A tryptophan on one of the target's helices is the landmark of this site, with lysines and arginines nearby. The target is an RNA-binding protein from Bacillota, possibly a single domain of it, and the binder is an antibody Fv.

Target sequence: MSEKIKLETEFITLGQLLKDEGVIATGGQAKWFLRENSVLVNGSPEDRRGKKLHLGDVVVVGDQTFEIE

Starting design: VH: QVQLVQSGAEVKKPGSSVKVSCKASGGSLSTYGAHWVRQAPGQGLEWMGGIVSLFSAIDYNQRFKGRVTITADESTSTAYMELSSLRSEDTAVYYCARENLQDDNIDGLDYWGQGTLVTVSS VL: DIVMTQTPLSLSVTPGQPASISCRSSQSLLLDNGNNYLHWYLQKPGQSPQLLIYFASNRFSGVPDRFSGSGSGTDFTLKISRVEAEDVGVYYCMQNLDLAYTFGQGTKLEIK

Predicted structure:
């Protein structure tokens, strides 16, 4: 299942995406979620909540896919 | 009010193990981080590891080389830290502390247990 | 690991005078959400540590307003505007931006 995420700024961080999409309840949970859950950014594993996501980036979290546009 | 109550002081021989408990009252552990921090006599604070049950997430300070095991029992709101292969250098006060993960406006280890003295001697 | 360095390691202050403690990190603690993941603790003699300041500058509940924190990135300062007898103890800075969490060496504050 794929969702399109409209970028309204120059970038959004991975932690903010996870919070905005309801994967985590607070930003503080991000580092712990990423510790135990595989997240891919453009096919590569990512565990940093501060990872900047730009136009064209693809994020996979479990069964969900987010396309930054 | 959140309170963290730890198990009592222990005297151990080198090579043995110790398991310290930390019971939280006034809140659930499942949505908070439970952390262990130790302090050797006259020394500073050293983070040992933490657990966040919500994500089944555990992390350890690699300085302990797998000698530390942290667990939690959600039904009793109790966290545990077990340190194995004890050495005299492990003589310290062991604190549990809570990490607030419920509010974006607060962070840090906001509440601490009273500490548990573990003495390792021959 | 992110190394946290405090200065001074001890200080002696006349009651009513200000005190200032510095903490420097080996990496920036500022995340793009605008927060610095730097916190200050006080350990009074014979007690557990207690949270004073979180996110570099926010006072925790019940902390007197004579305590203030400032700084960003790699350089942080804790200030006490007027030291009182109850402020005696060891002050630690701590980062929780990355695992493993790390503390500074501590700064012992004494009354002279």
């Amino acid at each position: 299942m794929s969702e399109k995420i409209k970028l309204e700024t120059e970038f959004i961080t991975l932690g903010q995406l996870l919070k905005d999409e309801g994967v985590i309840a607070t930003g503080g949970q991000a580092k712990w979620f990423l510790r135990e859950n595989s997240v891919l950014v453009n096919g590569s594993p990512e565990d940093r909540r501060g990872k900047k996501l730009h136009l064209g980036d693809v994020v996979v979290v479990g069964d969900q896919t987010f396309e930054i546009e | 009010q959140v309170q963290l109550v730890q198990s009592g002081a222990e005297v151990k021989k080198p090579g043995s193990s110790v398991k310290v408990s930390c019971k939280a009252s006034g809140g659930s552990l499942s949505t908070y981080g439970a952390h262990w921090v130790r302090q050797a006599p006259g020394q500073g604070l050293e983070w040992m590891g933490g657990i966040v049950s919500l994500f089944s997430a555990i992390d350890y300070n690699q300085r302990f080389k797998g000698r530390v095991t942290i667990t939690a029992d959600e039904s009793t709101s109790t966290a545990y830290m077990e340190l194995s292969s004890l050495r005299s250098e492990d003589t310290a006060v062991y604190y549990c502390a809570r990490e607030n993960l419920q509010d974006d406006n607060i962070d840090g280890l906001d509440y601490w247990g009273q500490g548990t003295l573990v003495t390792v001697s021959s | 690991d992110i190394v946290m360095t405090q200065t001074p390691l001890s200080l002696s202050v006349t009651p009513g005078q200000p005190a200032s403690i510095s903490c420097r990190s080996s990496q920036s603690l500022l995340l793009d959400n605008g927060n610095n993941y730097l916190h200050w603790y006080l350990q009074k003699p014979g007690q557990s540590p207690q949270l004073l300041i979180y996110f570099a500058s926010n006072r925790f509940s019940g902390v007197p307003d004579r305590f203030s924190g400032s700084g960003s990135g790699t350089d942080f300062t804790l200030k006490i505007s007027r030291v009182e007898a109850e402020d005696v103890g060891v002050y630690y800075c701590m980062q929780n931006l990355d695992l493993a969490y790390t503390f500074g060496q501590g700064t012992k504050l004494e009354i002279k």

Binder residues are marked VH or VL and numbered sequentially along each chain; unmarked residues, such as that tryptophan, W32, are the target's. Every structure here is predicted, and every shift in binding is a model's judgment rather than a measurement.

The first candidate combines VL Y37W and VL N96D. The old tyrosine lies against R49, and the asparagine makes a backbone hydrogen bond with K31. Predicted affinity rises, and both changes are kept. The larger ring also covers G27 and G28, while the aspartate adds a backbone bond with R49, although VL D32 loses F11 and K52. Glycines leave room for a flat ring, and an acid suits basic surroundings, so either change may help.

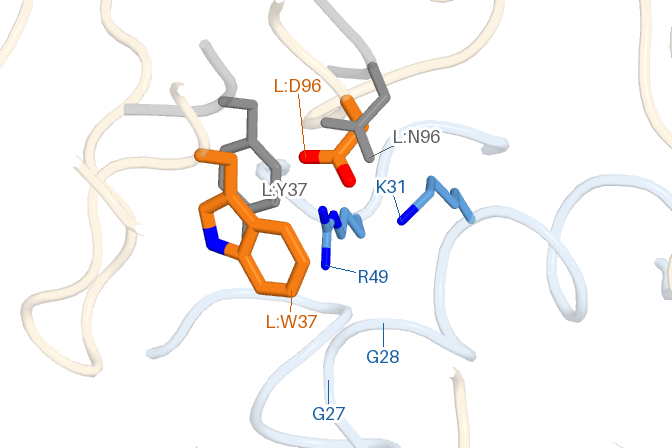
VL Y37W and VL N96D beside G27, G28, K31 and R49, with old side chains gray, new ones orange and target residues blue. Dashes in these pictures mark polar contacts in a single prediction; only those that persist from model to model count as bonds in the text.

Next, VH A57S replaces an alanine touching W32 and E36, while VL W37Y removes the tryptophan over G27, G28 and R49. Predicted binding is weaker. The serine hydrogen-bonds to the W32 backbone, but the tyrosine misses the glycines, which may cost more.

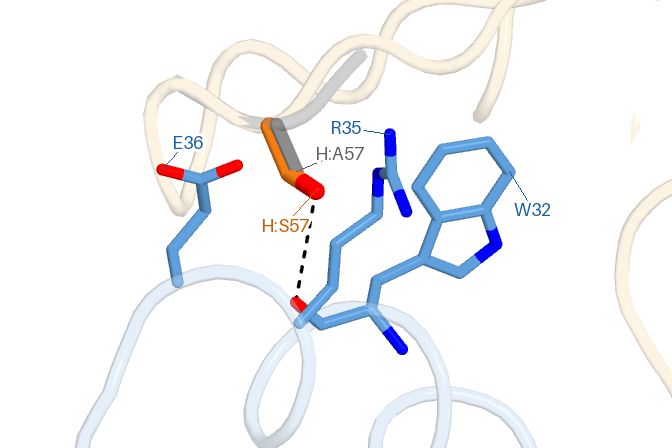
VH A57S with W32, R35 and E36.

VH V52M and VH E99Y alter a valine against W32 and a glutamate that hydrogen-bonds to W32 and pairs with K31. By the model, this candidate is far less likely to bind. It cannot be placed reliably, so crowding around W32 is only a guess.

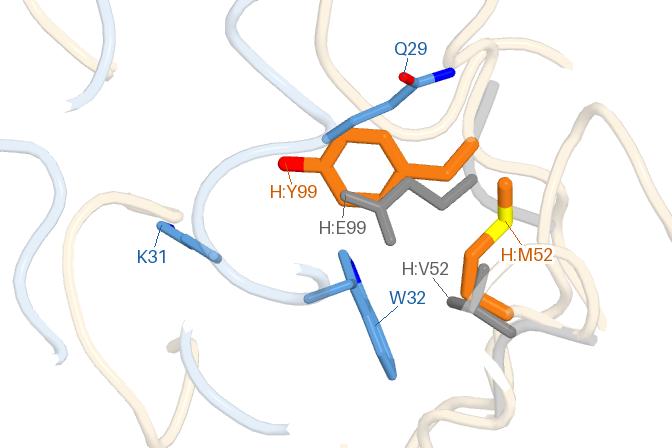
VH E99Y and VH V52M with Q29, K31 and W32.

VL N33D changes a residue grazing Q16, and VL Y101E replaces a ring that rests on K31 and hydrogen-bonds to W32. Predicted binding strengthens, making this the best design so far. The aspartate stays peripheral, whereas the glutamate forms a salt bridge with K31, the likelier source of the gain.

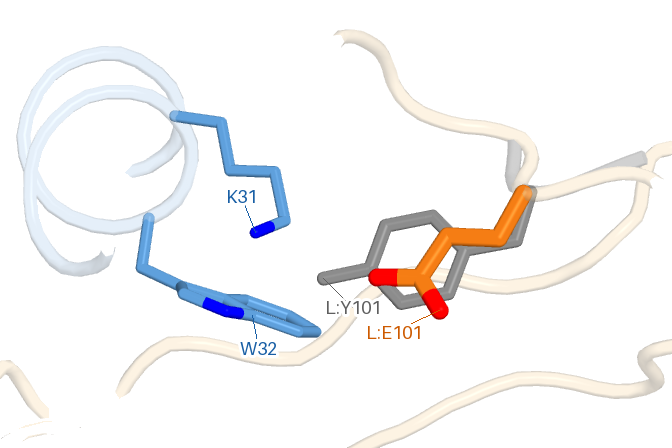
VL Y101E with K31 and W32.

VH G50I and VH A57R enlarge a glycine just within reach of W32 and an alanine packed against it. Predicted affinity falls sharply. The isoleucine meets W32 and the arginine pairs with E36, but the binder shifts, parting VH H35 from W32 and VH D59 from R35. There is probably too little room for the combined bulk.

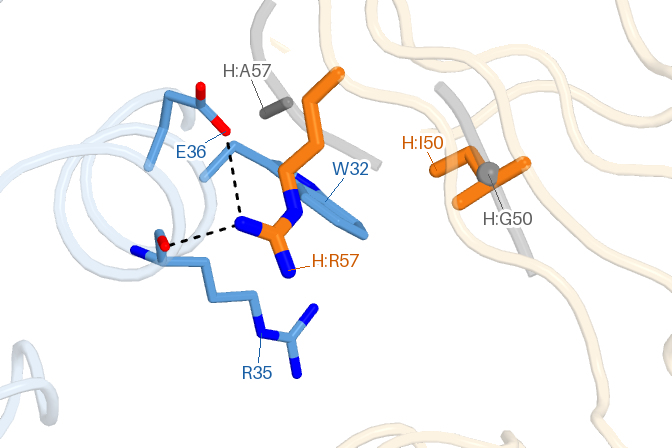
VH A57R and VH G50I with W32, R35 and E36.

VH H35L replaces a histidine against W32. Alongside it, VH D104S replaces an aspartate that pairs with K19, touches T26 and bonds to the G27 backbone. Predicted affinity is essentially unchanged, and neither is adopted. Leucine still contacts W32 and serine hydrogen-bonds to K19, so both may be adequate substitutes.

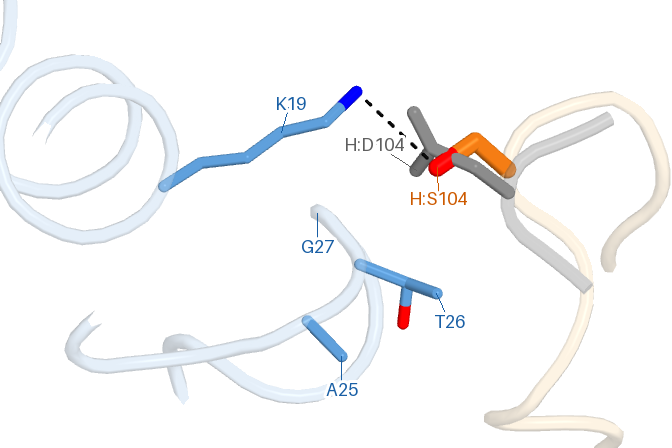
VH D104S with K19, A25, T26 and G27.

VL W37Y now comes with VL L99Y, exchanging the tryptophan over the glycines and R49, and a leucine nestled among K31, W32 and R35. Modelled binding is much weaker. Of those partners, VL Y37 keeps only R49 and VL Y99 only R35, while VH E99 loses its salt bridge to K31. Poorer packing at both places plausibly adds up.

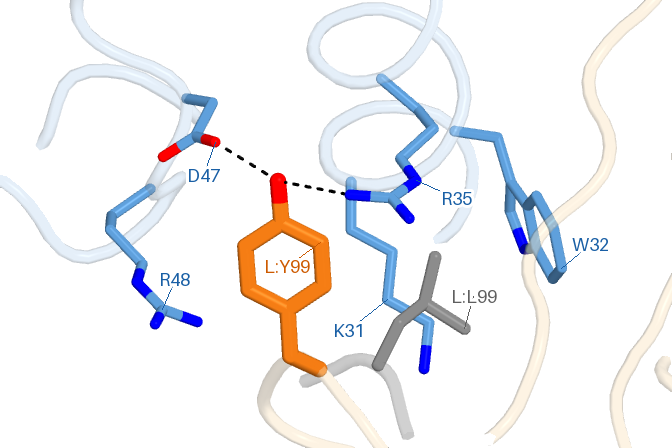
VL L99Y with K31, W32, R35, D47 and R48.

In VL L31K and VL D96E, the outgoing leucine leans on R49, and the aspartate makes backbone bonds with K31 and R49. Predicted affinity drops steeply, and no dependable structure emerges. A lysine beside R49 could be repelled, but there are no contacts to check this against.

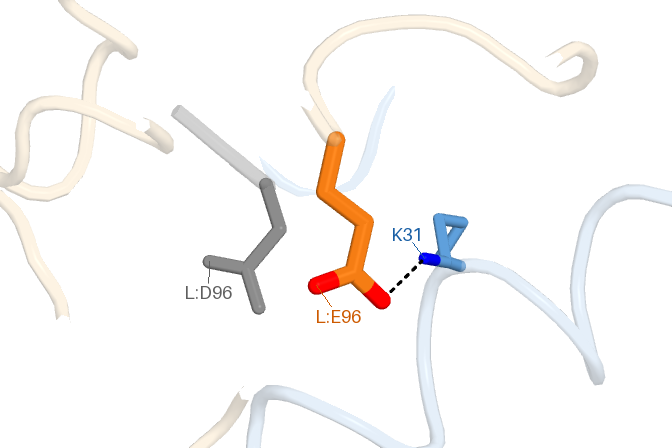
VL D96E with K31.

VL L99V shortens the leucine among K31, W32 and R35, while VL E101W replaces the glutamate paired with K31. The model finds binding far less likely. Both new residues merely brush K31, and VL D96 loses its bond to it. Stripping this lysine of partners is the probable cause.

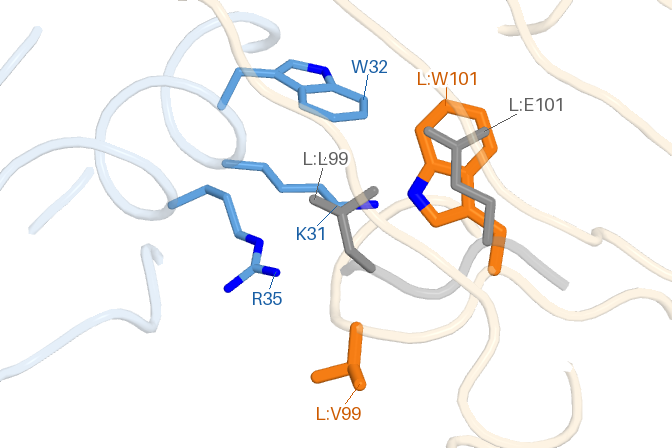
VL L99V and VL E101W with K31, W32 and R35.

The next candidate joins VH F55Q, VH Q102N and VL L99F. The old phenylalanine covers Q29, W32 and F33, the glutamine skims T26, and the leucine meets K31, W32 and R35. Computed affinity rises, and all three are carried forward. VL F99 retains the leucine's partners and adds a backbone bond with R48, which now also pairs with VL D98. The new VH residues hardly reach the target, and VH E99 loses its salt bridge, so engaging R48 seems the best explanation, though no change is tested alone.

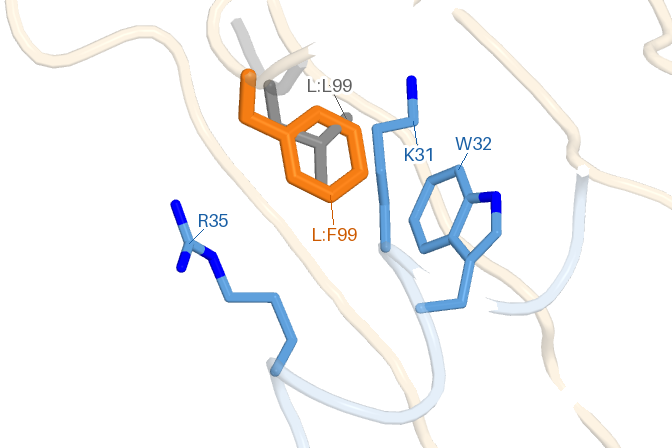
VL L99F with K31, W32 and R35.

VH D59E lengthens the acid paired with R35, and VL D32T replaces an aspartate that touches Q16 and hydrogen-bonds to the side chain and backbone of T13. Predicted binding weakens greatly. The R35 salt bridge survives, and the threonine still bonds to T13 and picks up F11, but loses the backbone bond and Q16. These modest differences do not explain so large a fall.

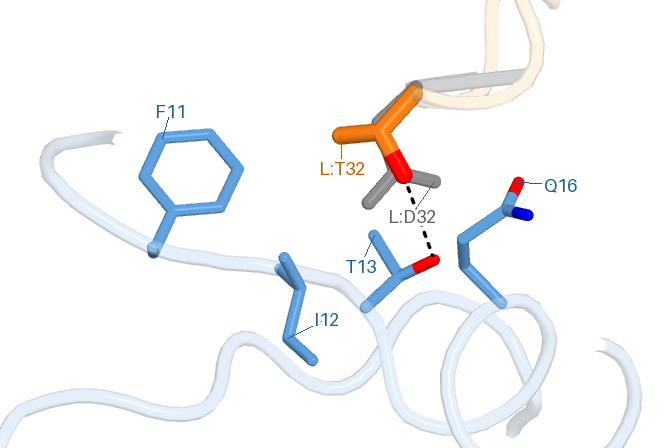
VL D32T with F11, I12, T13 and Q16.

VH S56F alters a serine at the fringe of E36, and VL L97V a leucine making a backbone bond with R49. A large fall in predicted affinity follows. The phenylalanine stays marginal, but VL V97 and VL D96 lack the earlier bonds to R49, and VL D98 lets go of R48. Valine, branched close to the backbone, may distort this loop.

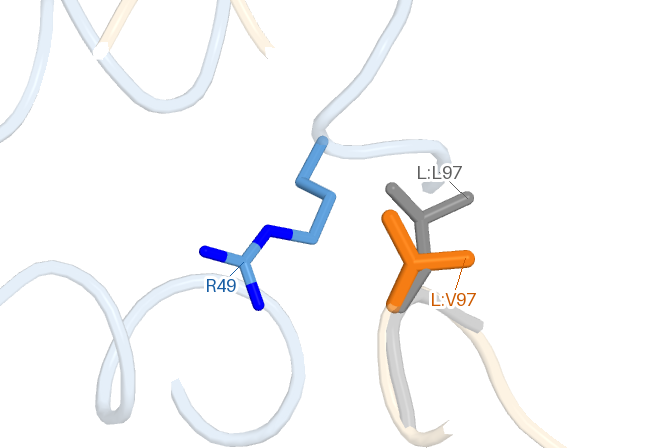
VL L97V with R49.

VH D104S again replaces the aspartate at K19, T26 and G27, now with VL D33E at the edge of Q16. This candidate is less likely to bind, by the model. The serine keeps a hydrogen bond to K19, while the glutamate bonds to Q16 and pairs with K19 but approaches D20. Since the serine is tolerated in its earlier pairing, repulsion from D20 is a reasonable suspect.

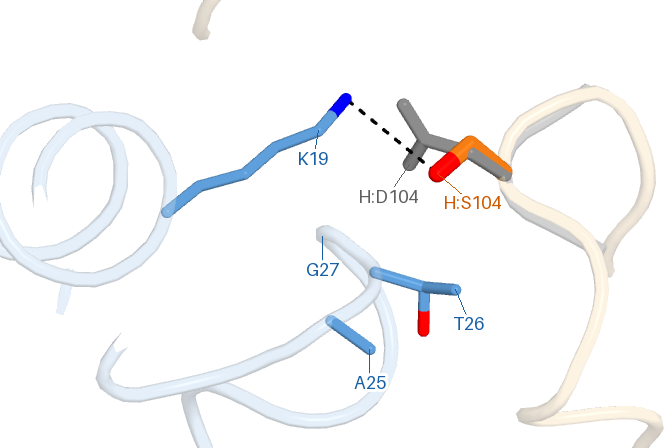
VH D104S beside K19, A25, T26 and G27.

VH H35W, VL W37Q and VL D96W replace the histidine on W32, the tryptophan over the glycines and R49, and the aspartate bonded to K31 and R49. Predicted binding is far weaker. The backbone bonds persist and the glutamine bonds to R49, but it misses the glycines, and the R48 salt bridge disappears. Lost packing, lost charge and added bulk could each contribute.

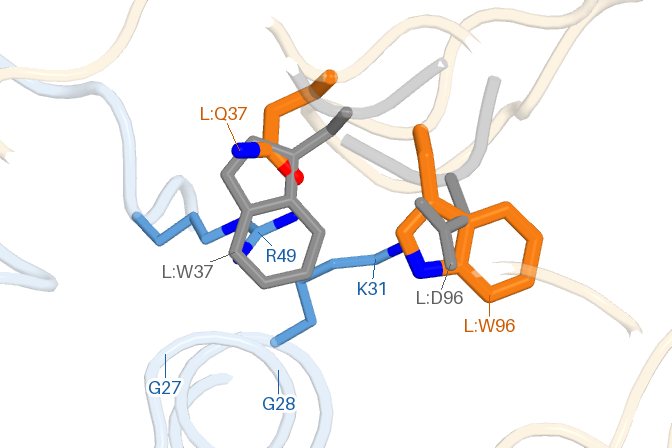
VL W37Q and VL D96W with G27, G28, K31 and R49.

VH G50V enlarges the glycine near W32, while VH D104W and VL D98M replace the acids paired with K19 and R48. Modelled affinity falls a long way. With no trustworthy placement, crowding and the loss of complementary charge remain conjectures.

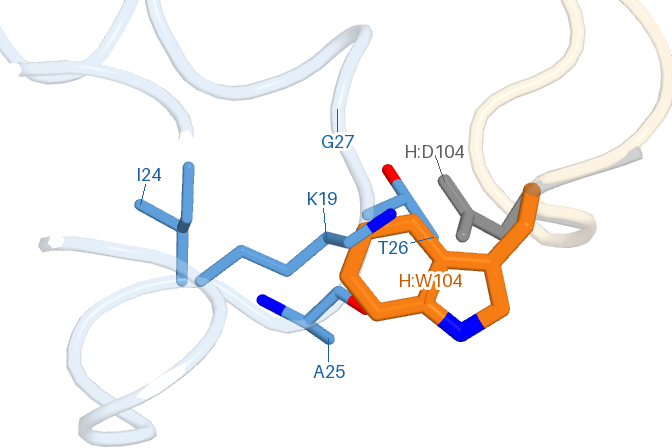
VH D104W laid onto the earlier design's pose, with K19, I24, A25, T26 and G27.

VH G50F, VL D98Y and VL F99L alter that same glycine, the acid at R48, and the ring against K31, W32 and R35. Binding becomes much less likely, by the model, and the arrangement is again uncertain. Every larger residue tried at VH G50 accompanies a steep fall, suggesting a tight space, although other changes always come with it.

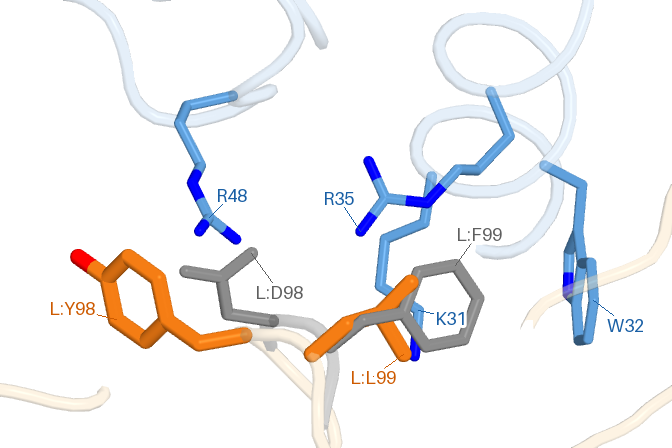
VL F99L and VL D98Y laid onto the earlier design's pose, with K31, W32, R35 and R48.

The best design overall is the tenth candidate, with far stronger predicted binding than the start. It carries VH F55Q, VH Q102N, VL N33D, VL Y37W, VL N96D, VL L99F and VL Y101E.

Final design: VH: QVQLVQSGAEVKKPGSSVKVSCKASGGSLSTYGAHWVRQAPGQGLEWMGGIVSLQSAIDYNQRFKGRVTITADESTSTAYMELSSLRSEDTAVYYCARENLNDDNIDGLDYWGQGTLVTVSS VL: DIVMTQTPLSLSVTPGQPASISCRSSQSLLLDDGNNWLHWYLQKPGQSPQLLIYFASNRFSGVPDRFSGSGSGTDFTLKISRVEAEDVGVYYCMQDLDFAETFGQGTKLEIK

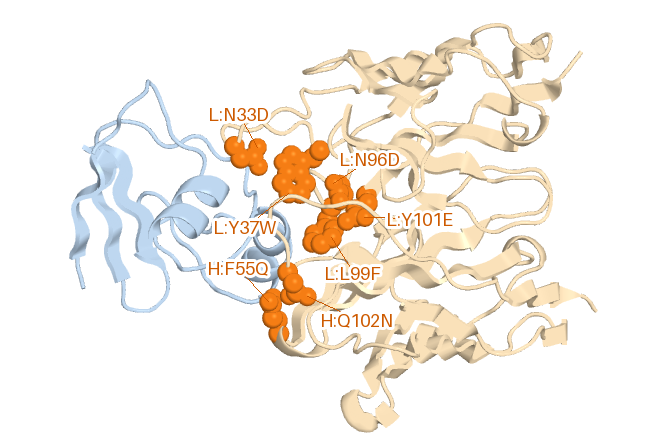
The whole final complex, with the target pale blue, the binder pale orange and side chains that differ from the start as orange spheres.

The predictions favor a snug enclosure for W32, built from VH H35, VH V52, VH A57, VH L101 and VL F99, with a hydrogen bond from VH E99. They also favor a broad ring, VL W37, across G27, G28 and R49. Around this core, acids answer the target's bases: VL E101 for K31, VH D59 for R35, VL D98 for R48 and, apparently less strictly, VH D104 for K19. The loop from VL D96 to VL F99 supplies backbone bonds, and VL D32 holds T13.

Because the changes come in groups, the cautions are inferences: avoid bulk at VH G50, large or uncharged replacements for several acids at once, positive charge beside R49, an acid reaching toward D20, and changes that pull the VL loop away from R48 and R49.